Mutating a minibinder against a phosphonatase-like hydrolase

The target is a phosphonatase-like hydrolase from Actinomycetes.

Target sequence: MHGLFALDIAGTTVDEGNIVYDVLRRAVTEAGATIDESAFADWTGVEKQWAIRNLLRLGGADHDDARVAEVFASFTAMLQRAYRDTPPRPVAGVETWMREARNAGAAVVLTTGFARPVADALLEGLGWRVEAGDADATLDGLICATEVRAGRPAPYLIQHAMELAGVEDVVQVVAAGDTAADVLAARHAGVRAVGVLSGAGSREQLEAAGADVVVDSVIDLSVDIATAATR

Starting binder sequence: MEEYLERVDKAESIEELLEILLEARKKYPDIKHKEFYRKLLEMIVKSLYDPKKIKQDPSQKYLKGKLKRYVRFIEKEIKEDEEEDDN

A model of the two together, with the target as the first chain:
Amino acid sequence: MHGLFALDIAGTTVDEGNIVYDVLRRAVTEAGATIDESAFADWTGVEKQWAIRNLLRLGGADHDDARVAEVFASFTAMLQRAYRDTPPRPVAGVETWMREARNAGAAVVLTTGFARPVADALLEGLGWRVEAGDADATLDGLICATEVRAGRPAPYLIQHAMELAGVEDVVQVVAAGDTAADVLAARHAGVRAVGVLSGAGSREQLEAAGADVVVDSVIDLSVDIATAATR
Amino acid sequence: MEEYLERVDKAESIEELLEILLEARKKYPDIKHKEFYRKLLEMIVKSLYDPKKIKQDPSQKYLKGKLKRYVRFIEKEIKEDEEEDDN
Repeated sequence: MHGLFALDIAGTTVDEGNIVYDVLRRAVTEAGATIDESAFADWTGVEKQWAIRNLLRLGGADHDDARVAEVFASFTAMLQRAYRDTPPRPVAGVETWMREARNAGAAVVLTTGFARPVADALLEGLGWRVEAGDADATLDGLICATEVRAGRPAPYLIQHAMELAGVEDVVQVVAAGDTAADVLAARHAGVRAVGVLSGAGSREQLEAAGADVVVDSVIDLSVDIATAATR
Repeated sequence: MEEYLERVDKAESIEELLEILLEARKKYPDIKHKEFYRKLLEMIVKSLYDPKKIKQDPSQKYLKGKLKRYVRFIEKEIKEDEEEDDN
């Protein structure tokens, strides 16, 4: 029996910067939308097809289902290229931390709202290999939004990570993320919910969502916390 | 149906937009009215972000979020119904 760390990507293990926002802005403006930056900011935190529809709508461009699908495909291709050409940086110290967690006997699985091709491009750009049980790999697994019925705050990404890792007992699972939705997903899964301050959520938001602990970075967690039969 | 579209056109607050949407949902609960709902939602989102009609006020963040969630809910219902027709 071993533990599991189910970790979010952007704002938790990866400092993504503004890459997604910059690509989203470009995709909708190339599709003919005029951007109001205050409205744009309001739509950057939501599912990307829905964001694209509304940014096209508000920006005076065609936004029927076919057009939204076209712009989403463009957005996805641009994002994959951006991640391969100018990959974001890992959160400081996280690569060492993940290696140490795996050496301590825990599986490390990333969970993401991205579709698999986008997530694969990001990991390729970072040089992060996925291979369960391979000491030279970075990660034991990756669970993407297209592989579950619903994303956060539903628990499904975390539950799929448990299945992949062969971890059946929620007391052996630590889920970490930077938003209220991440914390709620962990609560809904019944696992230890860690809020990290390295991303979007404030301490107040993470605590209000029910985080069991809030830390500055995932690297502040003990690598043994998920394998210890306690708490 | 046209009465709801005219009311959205004249709405000057997030409260009015939400009231109109909820009243329309109660009167026309069957998602088969897809074209009405597409047009109603279109006008609601445009009105929500039109500064000449509705001032953006941070104190109304949760009310705006509630309205956006209802809009998303109805859009998903339309999509799911179309997918059933395709199957």

All structures and binding outcomes here come from computed models of the complex, not from measurements.

Round 1 makes E42D in the binder's third helix, and the modelled interaction gets much stronger. The starting design has no reliable placement on the target, whereas the new aspartate forms a salt bridge with target R57 and a hydrogen bond to target H63. The charge is unchanged, so the shorter side chain probably positions it better. This variant becomes the current lead.

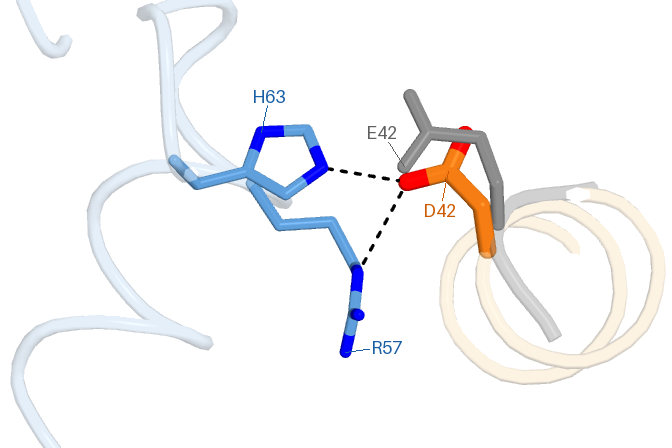
E42D beside target R57 and H63, with the old side chain gray, the new one orange and target residues blue. Each close-up shows one of several predicted models, with close polar atoms joined by dashes; some don't hold up in repeat predictions, and the text doesn't count them.

Round 2 tries K68W in the fourth helix, which is predicted to impair binding. Like the lysine, the tryptophan lies against target W43 and W50, but binder K46 leaves target R57, and binder Y49 loses its hydrogen bond to target W43. The bulky ring may nudge the neighboring helix away. The lysine stays.

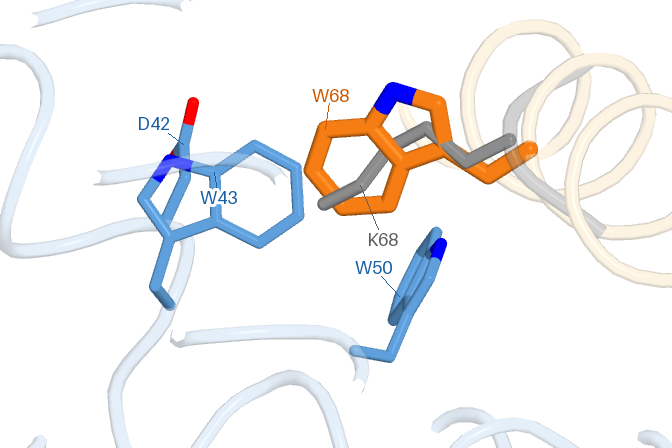
K68W near target D42, W43 and W50, with the old binder superimposed on the new pose.

With G65F + K68L in round 3, predicted affinity increases. Phenylalanine reaches target L184, where glycine had no consistent partner, and leucine keeps the contact with target W43 but not W50. Binder R69 also gains a hydrogen bond to target H188. Burying more nonpolar surface is a plausible benefit, though neither mutation can be credited alone. Both are carried forward.

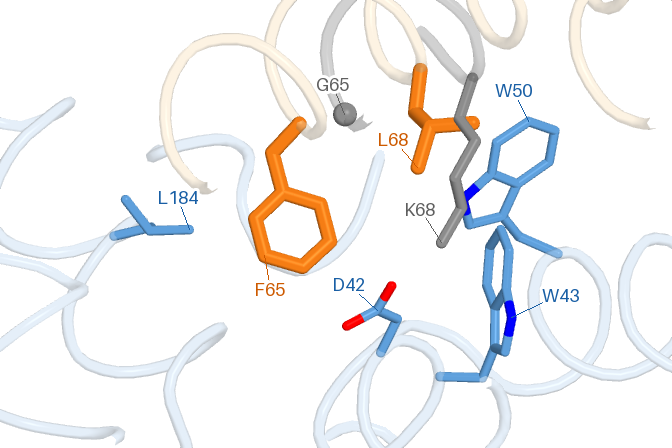
G65F + K68L with target D42, W43, W50 and L184.

Round 4, D42A, scores below the current lead and is dropped. Alanine only grazes target R57 and H63, making neither the salt bridge nor the hydrogen bond. This suggests that the aspartate's carboxylate matters as well as its small size.

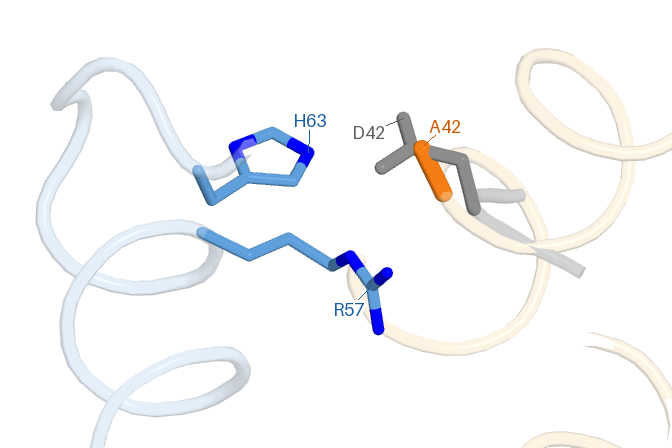
D42A beside target R57 and H63.

Round 5 makes F65M, and predicted binding is essentially unchanged. Methionine only brushes target L184, on which phenylalanine rested, so the position seems to tolerate another large nonpolar side chain even with looser contact. The current lead keeps F65.

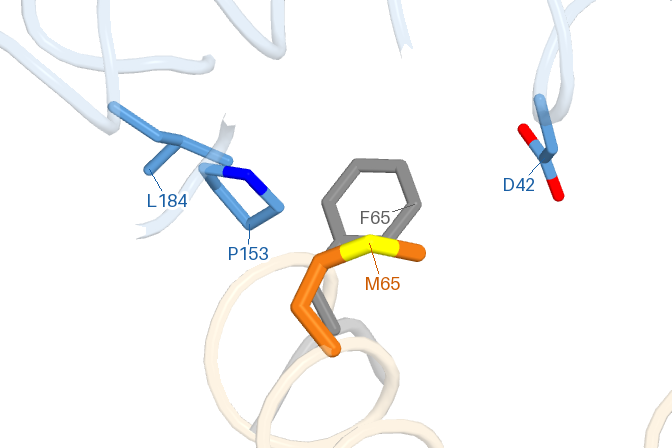
F65M with target D42, P153 and L184.

Round 6 introduces V45D, which is predicted to diminish binding sharply. Valine sat against target R57 and L58, and with aspartate the binder can no longer be placed reliably. A nearby arginine might seem to invite an acid, but burying a charge against leucine probably costs too much. Valine is retained.

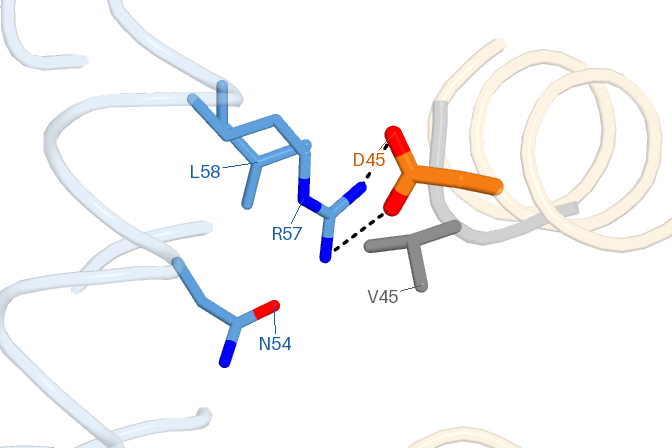
V45D with target N54, R57 and L58.

In round 7, D42G makes the modelled interaction weaker. With no side chain, glycine gives up the bonds to target R57 and H63, much as alanine did, and its flexibility may also loosen the helix. Aspartate stays.

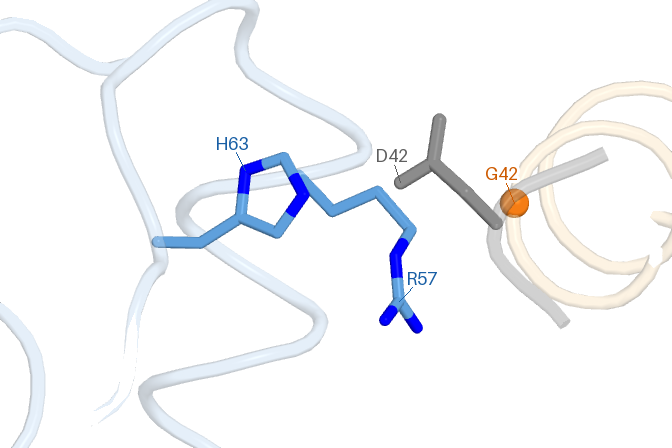
D42G beside target R57 and H63.

Round 8, R72Y, is predicted to improve binding. Tyrosine keeps the arginine's contacts with target W50 and A150 while giving up hydrogen bonds to the backbone of target G151 and R152. Binder F73 now meets target A150 too. A rigid aromatic ring may suit this nonpolar patch well enough to outweigh the lost bonds. Y72 joins the current lead.

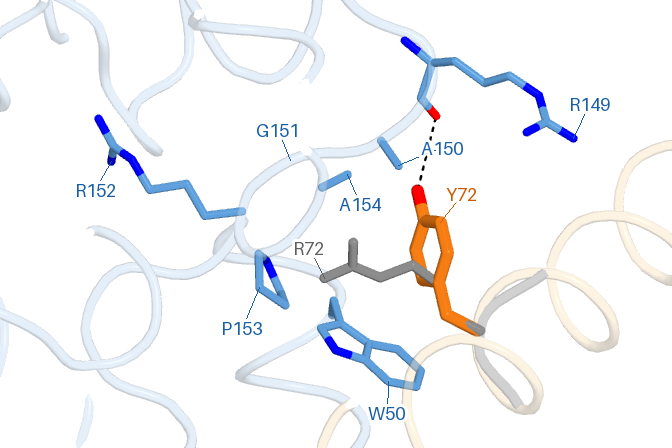
R72Y with target W50 and the stretch from R149 to A154.

Round 9 combines D42Y + Y62A + F73K, and predicted affinity decreases steeply. No dependable complex emerges. In the current lead, binder D42 bonds to target R57 and H63, binder Y62 lies against target L184, R187 and A209, and binder F73 covers target A150 and Y156. Losing the aspartate probably contributes, but the three effects cannot be separated. None is kept.

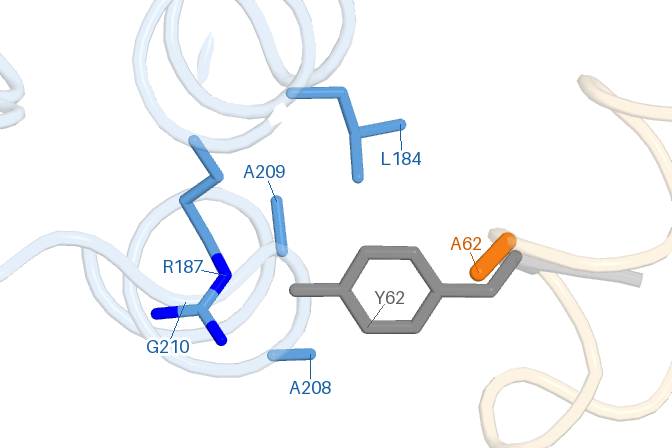
Y62A with target L184, R187, A208, A209 and G210.

Round 10 tests F73E, which scores about level with the current lead. The ring's contacts with target A150 and Y156 give way to a salt bridge with target R149, and binder R69 gains a hydrogen bond to target Y156. The exchange appears to be an even one, and F73 stays.

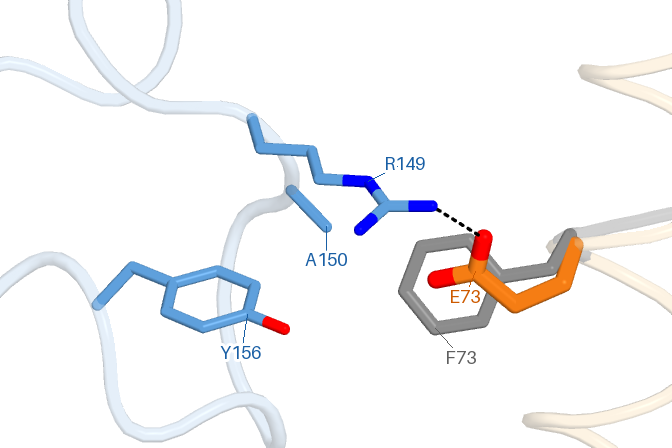
F73E with target R149, A150 and Y156.

In round 11, K76E is predicted to boost binding. The lysine hydrogen-bonded to the backbone of target R149, while the glutamate has no lasting partner, so its own contacts do not explain the gain. A negative charge may be more comfortable near that arginine, and elsewhere binder F65 picks up target W50 and P153. The mutation is adopted.

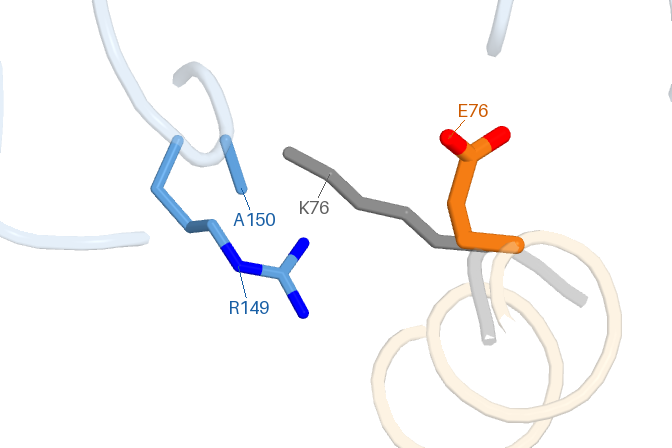
K76E near target R149 and A150.

Round 12 pairs D42T + E75N, and the modelled interaction gets far weaker, leaving the binder's placement uncertain. Binder D42 had formed a salt bridge with target R57, and binder E75 with target R53 and R57. Neutralizing both probably leaves this basic patch without partners, although each mutation's share is unknown. Both acids remain.

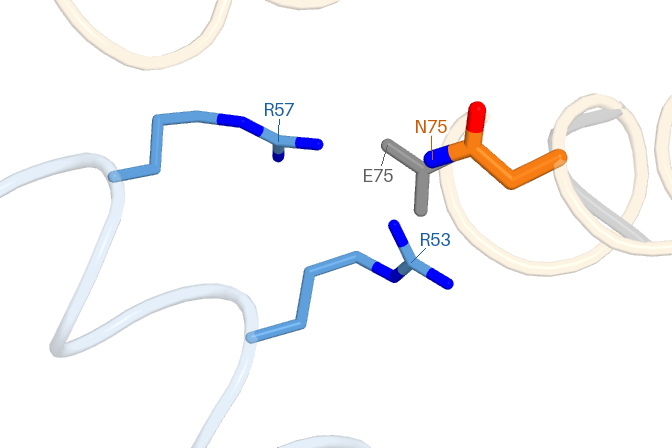
E75N near target R53 and R57, with the variant superimposed on the earlier design's pose.

Round 13, Y62Q, scores below the current lead. Tyrosine touched target L184 and H188; glutamine keeps L184 and adds a hydrogen bond to the backbone of target A209. Meanwhile binder F65 and R69 both lose contact with target W50, which may cost more than the new bond returns. The mutation is set aside.

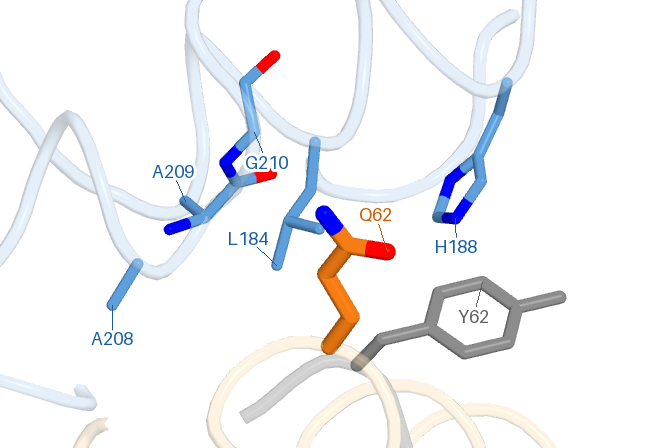
Y62Q with target L184, H188, A208, A209 and G210.

Round 14 makes K46R, and predicted affinity decreases. Lysine lay along target R57, whereas arginine only skims target R57, L58 and H63. The charge is the same, so the broader guanidinium group may simply fit less well. The current lead keeps K46.

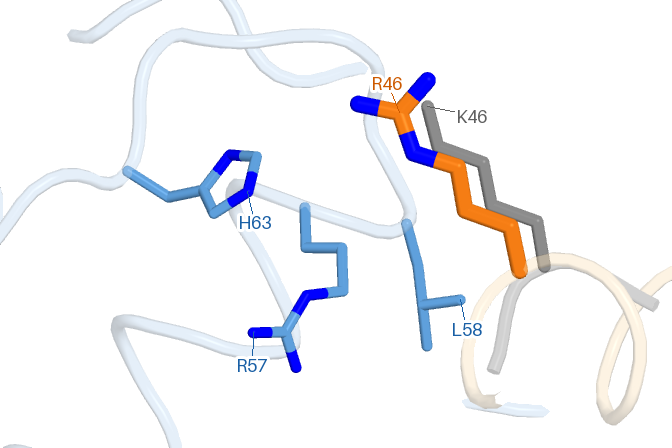
K46R beside target R57, L58 and H63.

Round 15, V45W + F73Y, is predicted to impair binding severely. Tryptophan still contacts target R57 and L58, but binder D42 loses its bonds to target R57 and H63. Tyrosine scarcely reaches target R149 and A150, which phenylalanine covered. Crowding by the tryptophan is a reasonable suspect, though the pairing leaves that unproven. Neither is carried forward.

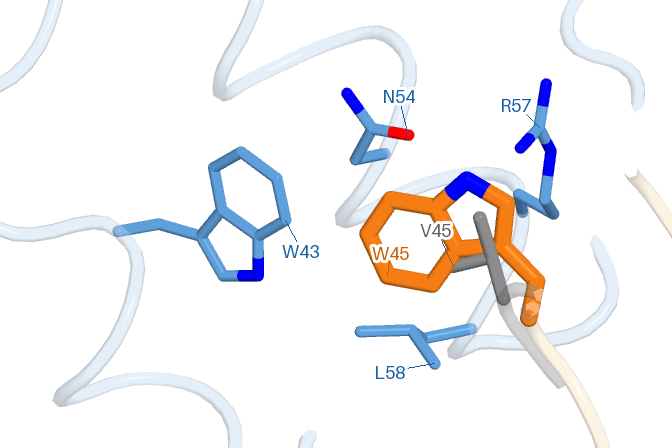
V45W with target W43, N54, R57 and L58.

Round 16 brings F65V + Y72F + E75K and scores far below the current lead, with no trustworthy docking. Binder F65 had touched target D42, W50, P153 and L184, and binder Y72 had touched target W50 and A150. Valine may be too short to span its site, and lysine at binder position 75 may be repelled by target R53 and R57, the glutamate's former partners. No single cause is isolated, and all three are dropped.

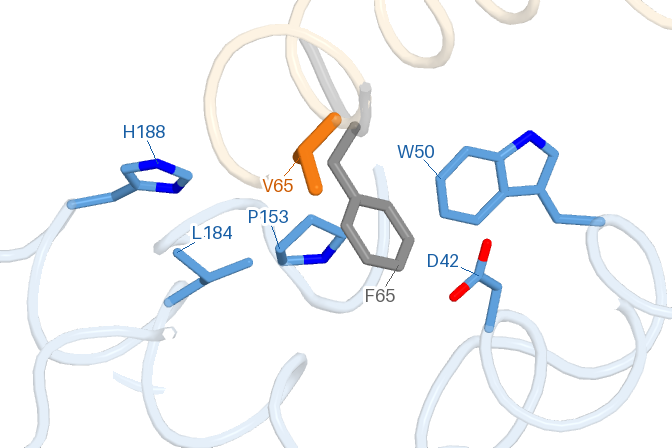
F65V near target D42, W50, P153, L184 and H188, with the variant superimposed on the earlier design's pose.

Round 17 combines K61I + Y62E + F73E, and the modelled interaction gets stronger. Binder position 61 trades a salt bridge with target D42 for nonpolar contact with target A209. Binder E62 keeps the contact with target L184 and exchanges H188 for a salt bridge with R187, while binder E73 only grazes target R149. F73E alone made little difference earlier, so the gain more likely comes from one or both of the other mutations. All three are kept.

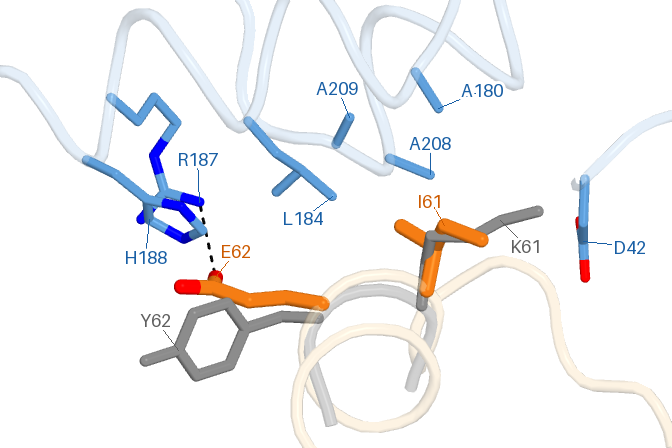
K61I + Y62E with target D42, L184, R187, H188 and A209.

The best design overall is this variant, which carries E42D + K61I + Y62E + G65F + K68L + R72Y + F73E + K76E and is predicted to bind far more strongly than the start.

Final binder sequence: MEEYLERVDKAESIEELLEILLEARKKYPDIKHKEFYRKLLDMIVKSLYDPKKIKQDPSQIELKFKLLRYVYEIEEEIKEDEEEDDN

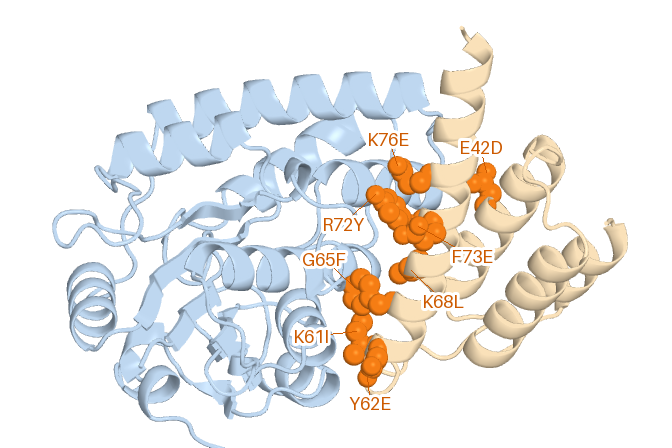
The whole final complex, with the target pale blue, the binder pale orange and side chains that differ from the start as orange spheres.

The predictions favor a binder that meets the target's basic patch with acids. A short aspartate at binder position 42 engages target R57 and H63, and a glutamate at 75 bridges target R53 and R57. Beside them, the models prefer a compact nonpolar valine at binder position 45 and lysine over arginine at 46.

They also favor aromatic and nonpolar cover for the target's tryptophans, with binder Y49 and L68 on target W43, and binder F65 and Y72 on target W50. Methionine is tolerated at binder position 65. At the edge of the site, binder I61 and E62 suit target A209 and R187, on evidence from a combined mutation only. Binder position 73 accepts phenylalanine or glutamate, and 76 does better with glutamate than lysine.

The models argue against lengthening or removing the acid at binder position 42, and against aspartate at 45, glutamine at 62 or tryptophan at 68. Combinations that put tryptophan at 45, or that neutralize or reverse the charge at 75, are also predicted to diminish binding greatly.